Scientist: The target is a MerR family transcriptional regulator from Alphaproteobacteria.

Target sequence: MPEAFRIGELSRRSGRSIHTIRWYEAQGLMPGVTRDAGGRRVYASDHVIWLELVDRLRLTGMSVAEIRAYARHVREGRAGRPRLRDILAAHAAETGRRIEDLREAKSFIERKIRFYDDWITTGVRPAIPKRPKPRP

Starting binder: KDWRAAFDGLSPEELNQALDLAEEAGREFDRALRAARGVPEDDDDFDFDDDEDFDRFMEQFMARLKKLLQ

Predicted structure:
């Protein structure tokens, strides 16, 4: 596969519209875009991977400012890599806490479903069980 | 035009809404632009480096975003 391509190919590979990609660039969220001899924007497979990462960071709650800071450290090359690692590690830890909160919420809901199943089956309101201790 | 400041205050949820809308609006704008200029759907080299086209997209997108986030 060619290592470099135009915005149309990036759009097809990433699933993002051309104008969303241009909007990302305007927001400082597209590191490493270069231009060819004719002045046209040039993209690479790294931008496909980058857009996937941005999607995951966005969907897990990273702000515009945080993603922009991450992109800035990408532009710093080797000097920025420890900060890239630290940003991702902190975000993964926060995401992990949210996953555990959701698992606990789901478990509570499942117990409530069983409560109503019992009530429907017997016609008598079940006893309310004591809450399990929160996980640490 | 500098659109950056318009997005600095968005919460993560508002950013997600903005990006979903930008995707929808961008696909609509791209189809309309190709149709207006007679560009085939499969022309991978059609270049959107024209800042006037991007500014028109941004105006349309921002108008829709403002209504969405009211």
């Amino acid at each position: 596969m060619p290592e470099a391509f135009r915005i149309g190919e990036l759009s097809r590979r990433s699933g993002r519209s051309i104008h969303t990609i241009r909007w990302y660039e305007a927001q400082g969220l597209m590191p490493g875009v270069t231009r060819d001899a004719g002045g046209r924007r040039v993209y690479a497979s790294d931008h496909v991977i980058w857009l996937e990462l941005v999607d995951r960071l966005r969907l897990t709650g990273m702000s515009v400012a945080e993603i922009r800071a991450y992109a800035r450290h990408v532009r710093e090359g080797r000097a920025g890599r420890p900060r890239l690692r630290d940003i991702l590690a902190a975000h993964a830890a926060e995401t992990g806490r949210r996953i555990e909160d959701l698992r606990e919420a789901k478990s509570f809901i499942e117990r409530k479903i069983r409560f109503y199943d019992d009530w429907i089956t017997t016609g008598v309101r079940p006893a309310i069980p004591k809450r399990p201790k929160p996980r640490p | 035009k500098d659109w950056r400041a318009a997005f600095d205050g968005l919460s993560p949820e508002e950013l997600n809404q903005a990006l979903d809308l930008a995707e929808e609006a961008g696909r609509e704008f791209d189809r309309a632009l190709r149709a207006a200029r007679g560009v085939p759907e499969d022309d991978d080299d059609f270049d959107f480096d024209d800042d006037e086209d991007f500014d028109r997209f941004m105006e349309q997108f921002m108008a829709r975003l403002k209504k969405l986030l009211q």

Colleague: All structures and outcomes here are computed predictions, not measurements, and real binding may differ.

Scientist: What does the first trial, R4->M + P12->I, do to the starting binder?

Colleague: It is expected to reduce affinity, so the start remains the baseline. Methionine still touches target Q27 and R68 and removes a positive charge beside R68, but loses arginine's hydrogen bond to the target A26 backbone. Isoleucine meets target G61 as proline did. Either substitution could be responsible.

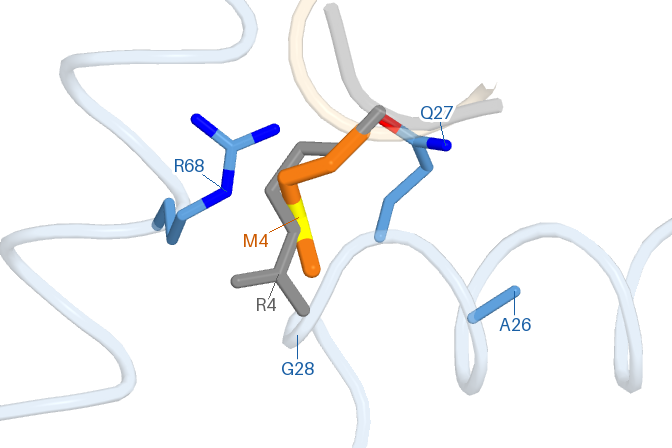
R4->M near target A26, Q27, G28 and R68, with the old side chain gray, the new one orange and target residues blue. Each close-up shows one of several predicted models, with close polar atoms joined by dashes; the text follows the consensus of the predictions, so the two can differ.

Scientist: What about G26->M, in the binder's second helix?

Colleague: A large reduction in affinity is expected, and the baseline stays. Glycine only grazes target S17 and H19. Methionine rests against H19, but binder L19 loses target Y24, and binder F7 loses Q27. The helix may need to lie too close here to allow a long side chain.

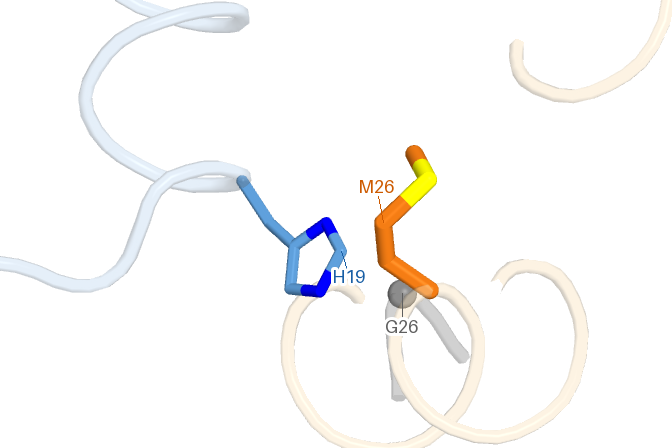
G26->M beside target H19, with the old binder overlaid on the new pose.

Scientist: And L19->Q + F48->Y?

Colleague: Predicted affinity hardly moves, so neither is kept. Glutamine retains leucine's contacts with target W23, Y24 and R58 and adds a hydrogen bond to Y24. In the binder's loop, tyrosine lies against target I18 and H19 as phenylalanine did, with a new backbone hydrogen bond to R22. The added bonds may only repay the cost of taking polar groups out of water.

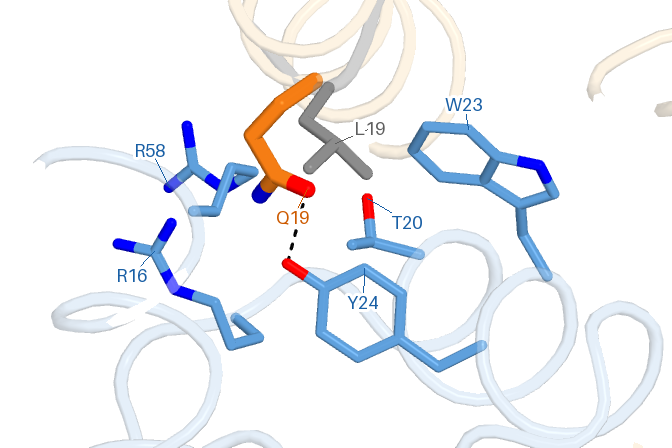
L19->Q among target R16, T20, W23, Y24 and R58.

Scientist: How does D51->N + F57->R fare, in the third helix?

Colleague: This pair is expected to reduce affinity sharply, and is dropped. Binder D51 had a salt bridge with target R22, and F57 leaned on target H19. The variant cannot be placed reliably, so its contacts are unknown. Removing an acid and adding a base plausibly suits this arginine-rich surface poorly.

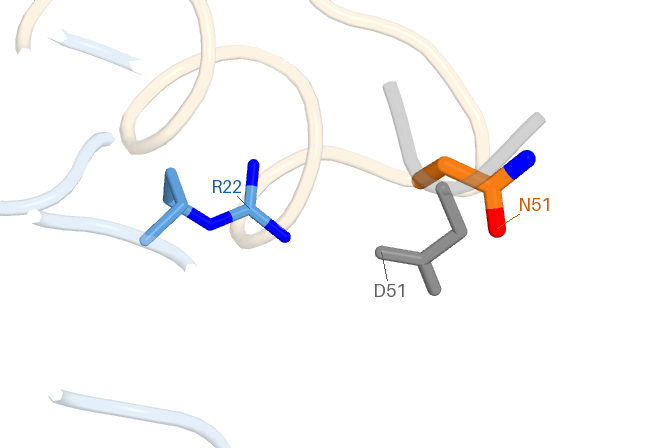
D51->N near target R22, with the variant overlaid on the earlier design's pose.

Scientist: What happens with R27->E + F48->D?

Colleague: They are expected to enhance affinity, and both enter the baseline. Position 27 only brushes target S17, before and after. Aspartate 48 trades phenylalanine's contacts with target I18 and H19 for a hydrogen bond to H19. Binder F46 now meets I18, while binder D30 reaches target S17 and the H19 backbone. The added negative charge may help too, though neither substitution can be credited alone.

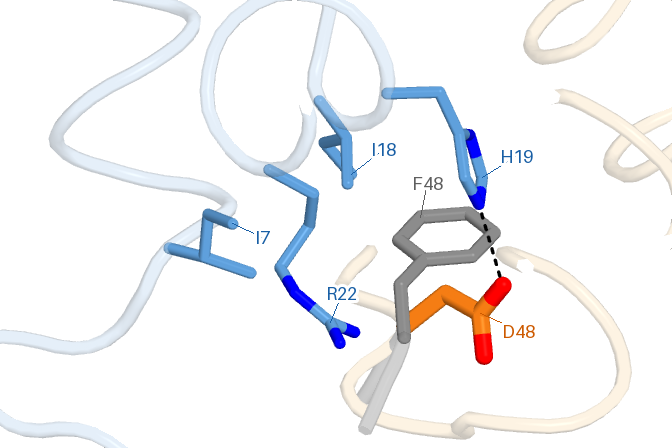
F48->D among target I7, I18, H19 and R22.

Scientist: And R4->E on its own?

Colleague: Affinity is expected to rise, so E4 joins the baseline. Arginine sat near target R68, and glutamate makes only glancing contact with target A26, Q27 and R68. Relief of repulsion is a likely reason. Methionine also removed that charge without a predicted gain, but it came with P12->I, which clouds the comparison.

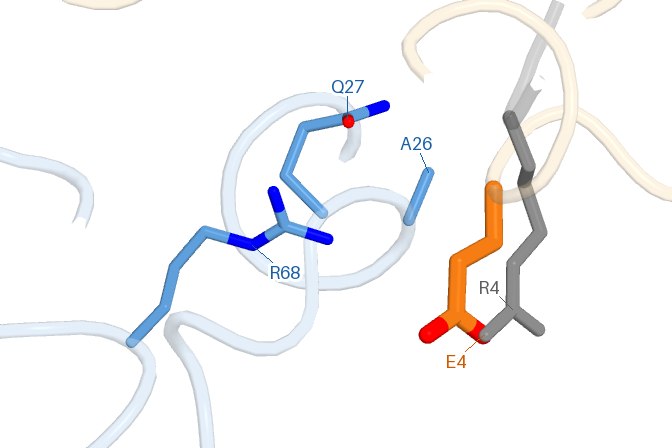
R4->E near target A26, Q27 and R68, with the old binder overlaid on the new pose.

Scientist: What comes of L19->Y + R37->Y?

Colleague: Expected affinity is about the same, and the baseline stands. Tyrosine 19 keeps leucine's contacts, extends to target L29 and V54, and hydrogen-bonds to Y24. Meanwhile binder D48 loses its bond to target H19, which may offset that. Position 37 has no lasting target contact with either residue.

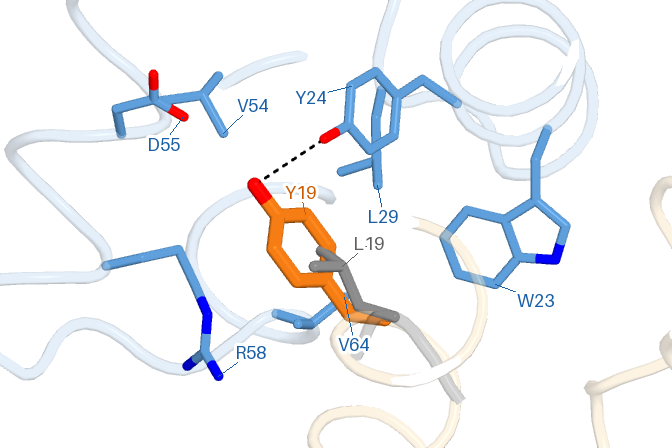
L19->Y among target W23, Y24, L29, V54, D55, R58 and V64.

Scientist: What does F54->D do?

Colleague: It is expected to reduce affinity greatly, so F54 stays. The ring lay against target R22, W23 and A26, whereas aspartate offers just a salt bridge to R22. Binder N16 and E23 also lose hydrogen bonds to target V64 and Y24. A charge pair apparently cannot replace that nonpolar surface.

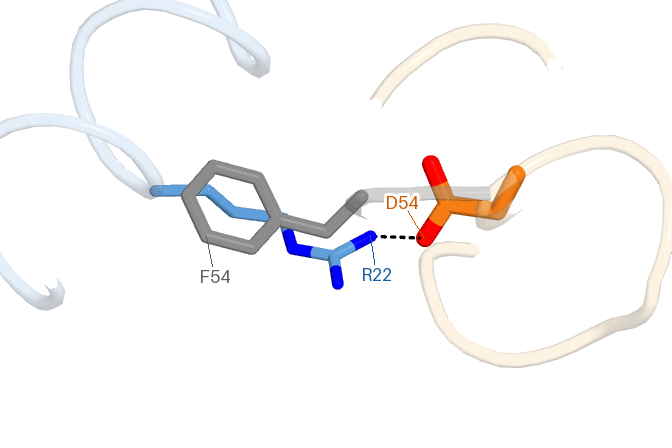
F54->D beside target R22, with the old binder overlaid on the new pose.

Scientist: How about E4->F?

Colleague: No real change in affinity is expected, and E4 remains. Phenylalanine settles against target Q27, which glutamate scarcely reached. That suggests position 4 does not need a negative charge.

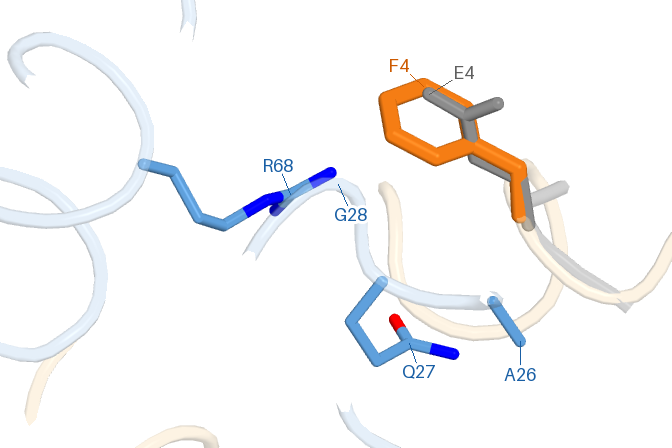
E4->F near target A26, Q27, G28 and R68.

Scientist: And D44->Q, in the loop?

Colleague: The prediction is for similar affinity, so the baseline holds. Both residues form a backbone hydrogen bond with target R12, and glutamine adds some contact with that arginine. The side chain seems to matter little in this exchange.

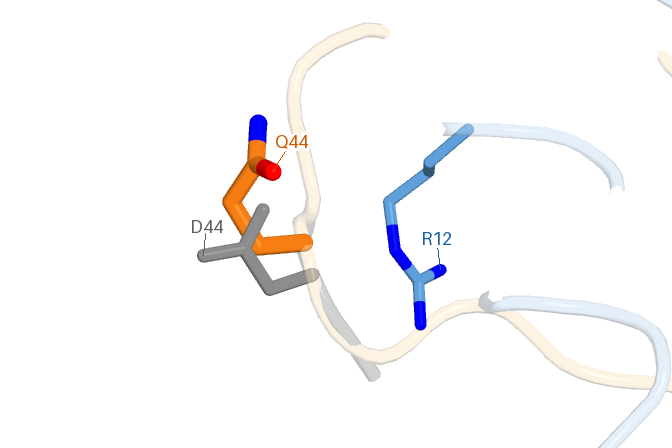
D44->Q beside target R12.

Scientist: What is the outcome of D30->Y?

Colleague: Expected affinity falls steeply, and D30 is retained. Aspartate nestled against target S17 and I18, hydrogen-bonding to the backbone of I18 and H19 and to the H19 side chain. A small carboxylate suits the exposed backbone NH groups at the start of a helix. Tyrosine merely touches H19, and the binder shifts, losing the salt bridge from its D20 to target R58.

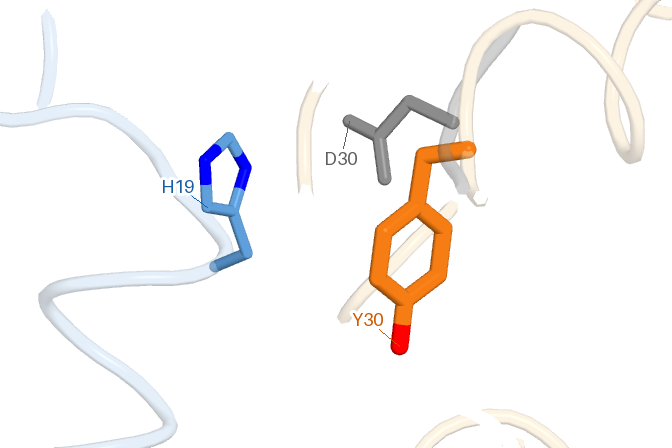
D30->Y beside target H19, with the old binder overlaid on the new pose.

Scientist: What about A22->K + E27->A?

Colleague: Together they are expected to reduce affinity severely, and neither is adopted. Binder A22 touched target W23 and made a backbone hydrogen bond with T20, while E27 made one with target S17. The variant has no dependable placement. Lysine might crowd the site, or the more positive charge might be repelled.

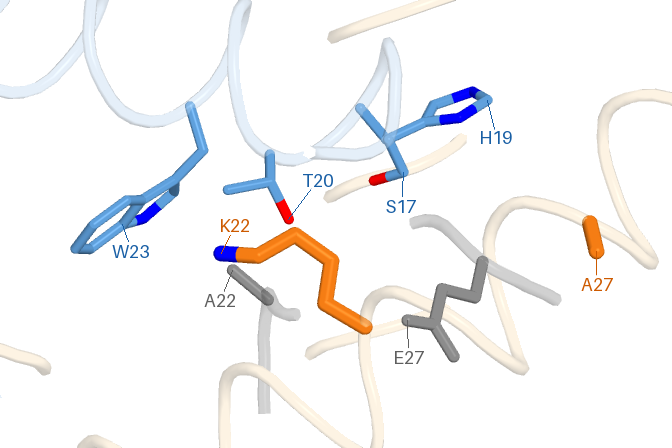
A22->K + E27->A with target S17, H19, T20 and W23.

Scientist: And D20->E + F57->M?

Colleague: A large loss of affinity is expected, leaving the baseline as it is. Glutamate 20 loses aspartate's salt bridge to target R58, and methionine 57 fails to hold phenylalanine's contacts with target H19 and W23. The binder moves, and its A22, G26 and E27 lose their backbone hydrogen bonds to target T20 and S17. Either substitution could drive that shift.

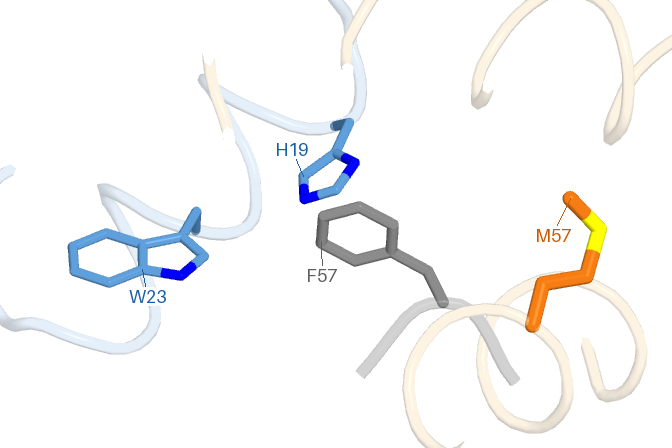
F57->M near target H19 and W23.

Scientist: How does E23->H + F54->E turn out?

Colleague: Affinity is expected to be much lower, so the pair is discarded. Histidine keeps the contact with target T20 and the hydrogen bond to Y24, but loses the salt bridge to R16. Glutamate 54 pairs with target R22 and R41 while giving up W23 and A26. This echoes F54->D, although the histidine may contribute.

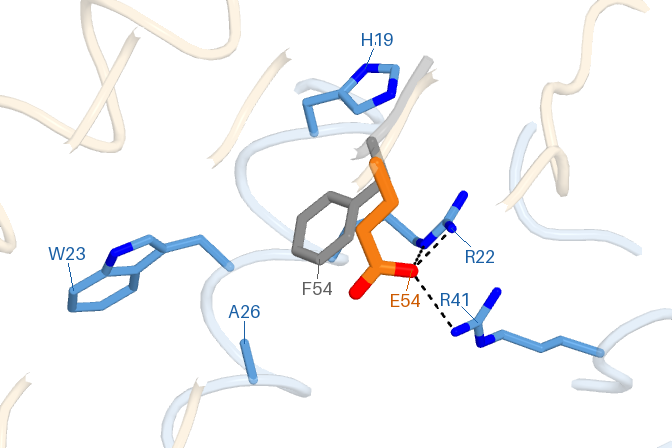
F54->E among target H19, R22, W23, A26 and R41.

Scientist: What does L15->Y bring?

Colleague: It is expected to leave affinity roughly unchanged, and L15 stays. Leucine touched target V64, while tyrosine also reaches W23, Q27 and R58 and hydrogen-bonds to Q27. However, binder N16 and L19 lose V64, and binder D20 loses its salt bridge to R58. The gains and losses may cancel.

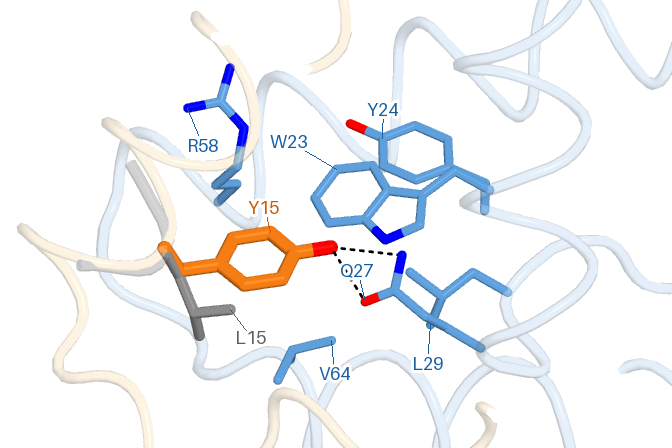
L15->Y among target W23, Y24, Q27, L29, R58 and V64, with the old binder overlaid on the new pose.

Scientist: And L19->A + D44->P?

Colleague: This combination is expected to enhance affinity and becomes the baseline. Alanine keeps target W23 but gives up Y24, R58 and V64. Binder N16 gains a backbone hydrogen bond with target R58 and a contact with S63. Proline preserves the backbone bond with target R12. Alanine may let the helix settle, or proline may stiffen the loop, but this trial cannot separate them.

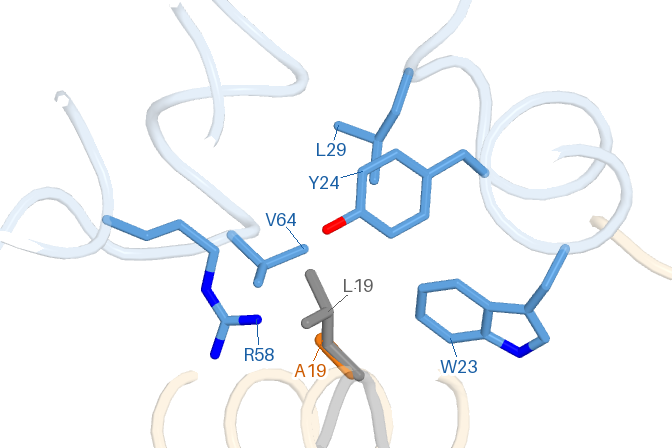
L19->A near target W23, Y24, L29, R58 and V64.

Scientist: What happens with A22->M + E23->Y?

Colleague: Lower affinity is expected, so both are left out. Methionine keeps alanine's interactions and adds contact with target T20. Tyrosine hydrogen-bonds to target Y24 and D55, but only touches R16, where glutamate had a salt bridge. That lost pairing or the extra bulk could explain the result.

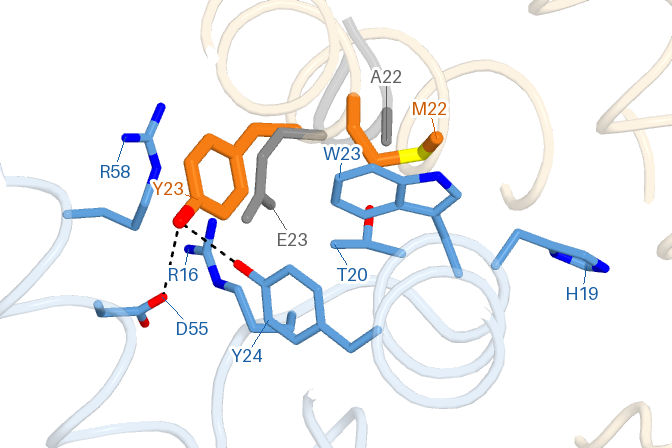
A22->M + E23->Y among target R16, H19, T20, W23, Y24, D55 and R58.

Scientist: How about E4->P?

Colleague: Predicted affinity holds about level, and the baseline keeps E4. Glutamate skimmed target A26, and proline makes no persistent contact. By now this position seems to contribute little directly.

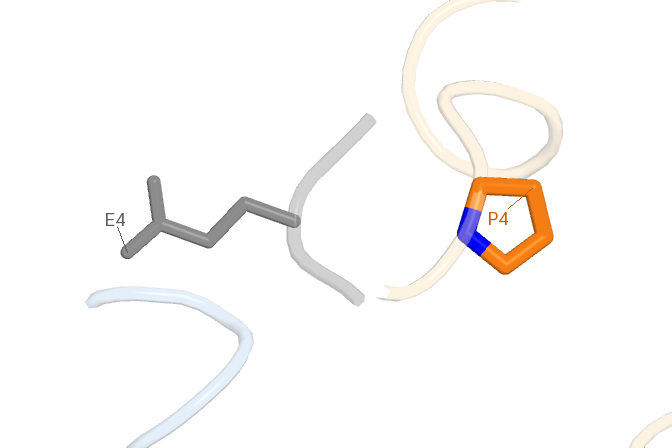
E4->P, with the old binder overlaid on the new pose and no target residue near enough to draw.

Scientist: And F61->W?

Colleague: Little difference in affinity is expected, so F61 stays. Either ring rests against target W23, and the larger one finds no new partner.

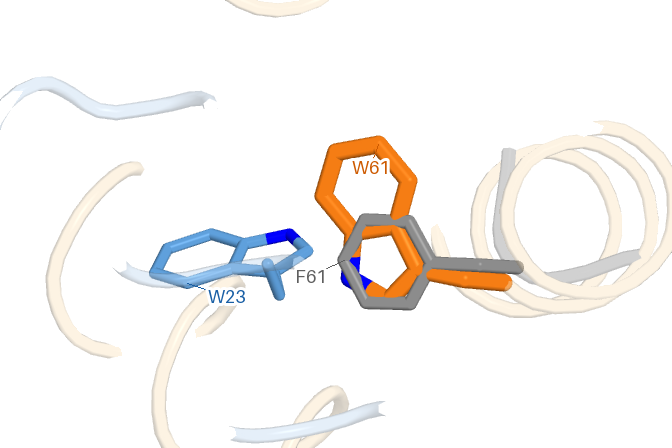
F61->W beside target W23.

Scientist: Which design is best overall?

Colleague: The one carrying R4->E + L19->A + R27->E + D44->P + F48->D. It is expected to have much higher affinity than the start, and its interface is predicted with confidence.

Final binder: KDWEAAFDGLSPEELNQAADLAEEAGEEFDRALRAARGVPEDDPDFDDDDDEDFDRFMEQFMARLKKLLQ

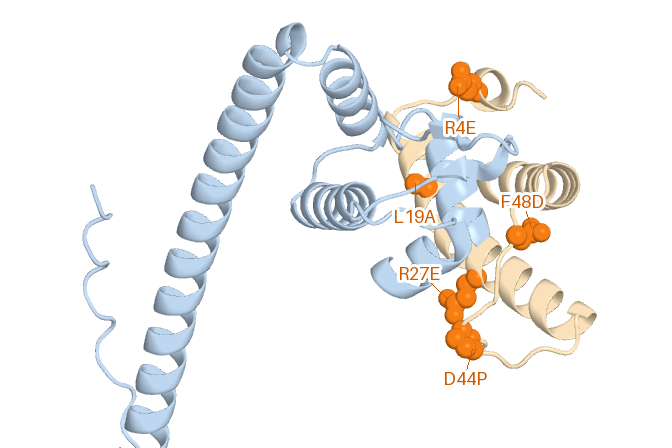
The whole final complex, with the target pale blue, the binder pale orange and side chains that differ from the start as orange spheres.

Scientist: So what does this target want from a binder?

Colleague: The predictions favor a nonpolar cradle for target W23, made from binder A18, A19, A22, F54, F57, M58 and F61. The clearest case is F54, where acids fare badly despite forming salt bridges. Position 61 accepts either ring tried.

They also favor a second helix lying close to target S17 through T20, with glycine at binder position 26 and aspartate at 30 to bond with the target's backbone and H19. Large replacements at either position are best avoided, and small alanine is the safer choice at 22, although it is only varied in pairs.

Around that center, the favored design meets target arginines with acids: binder D20 with R58, E23 with R16, D47 with R6, D49 with R41, and D51 with R22 and R41. The predictions argue against arginine at binder position 4, near target R68, and show no net gain from tyrosine at 15 or, in the pair tried, at 19. Extra contacts seem to offer little when they disturb those already in place.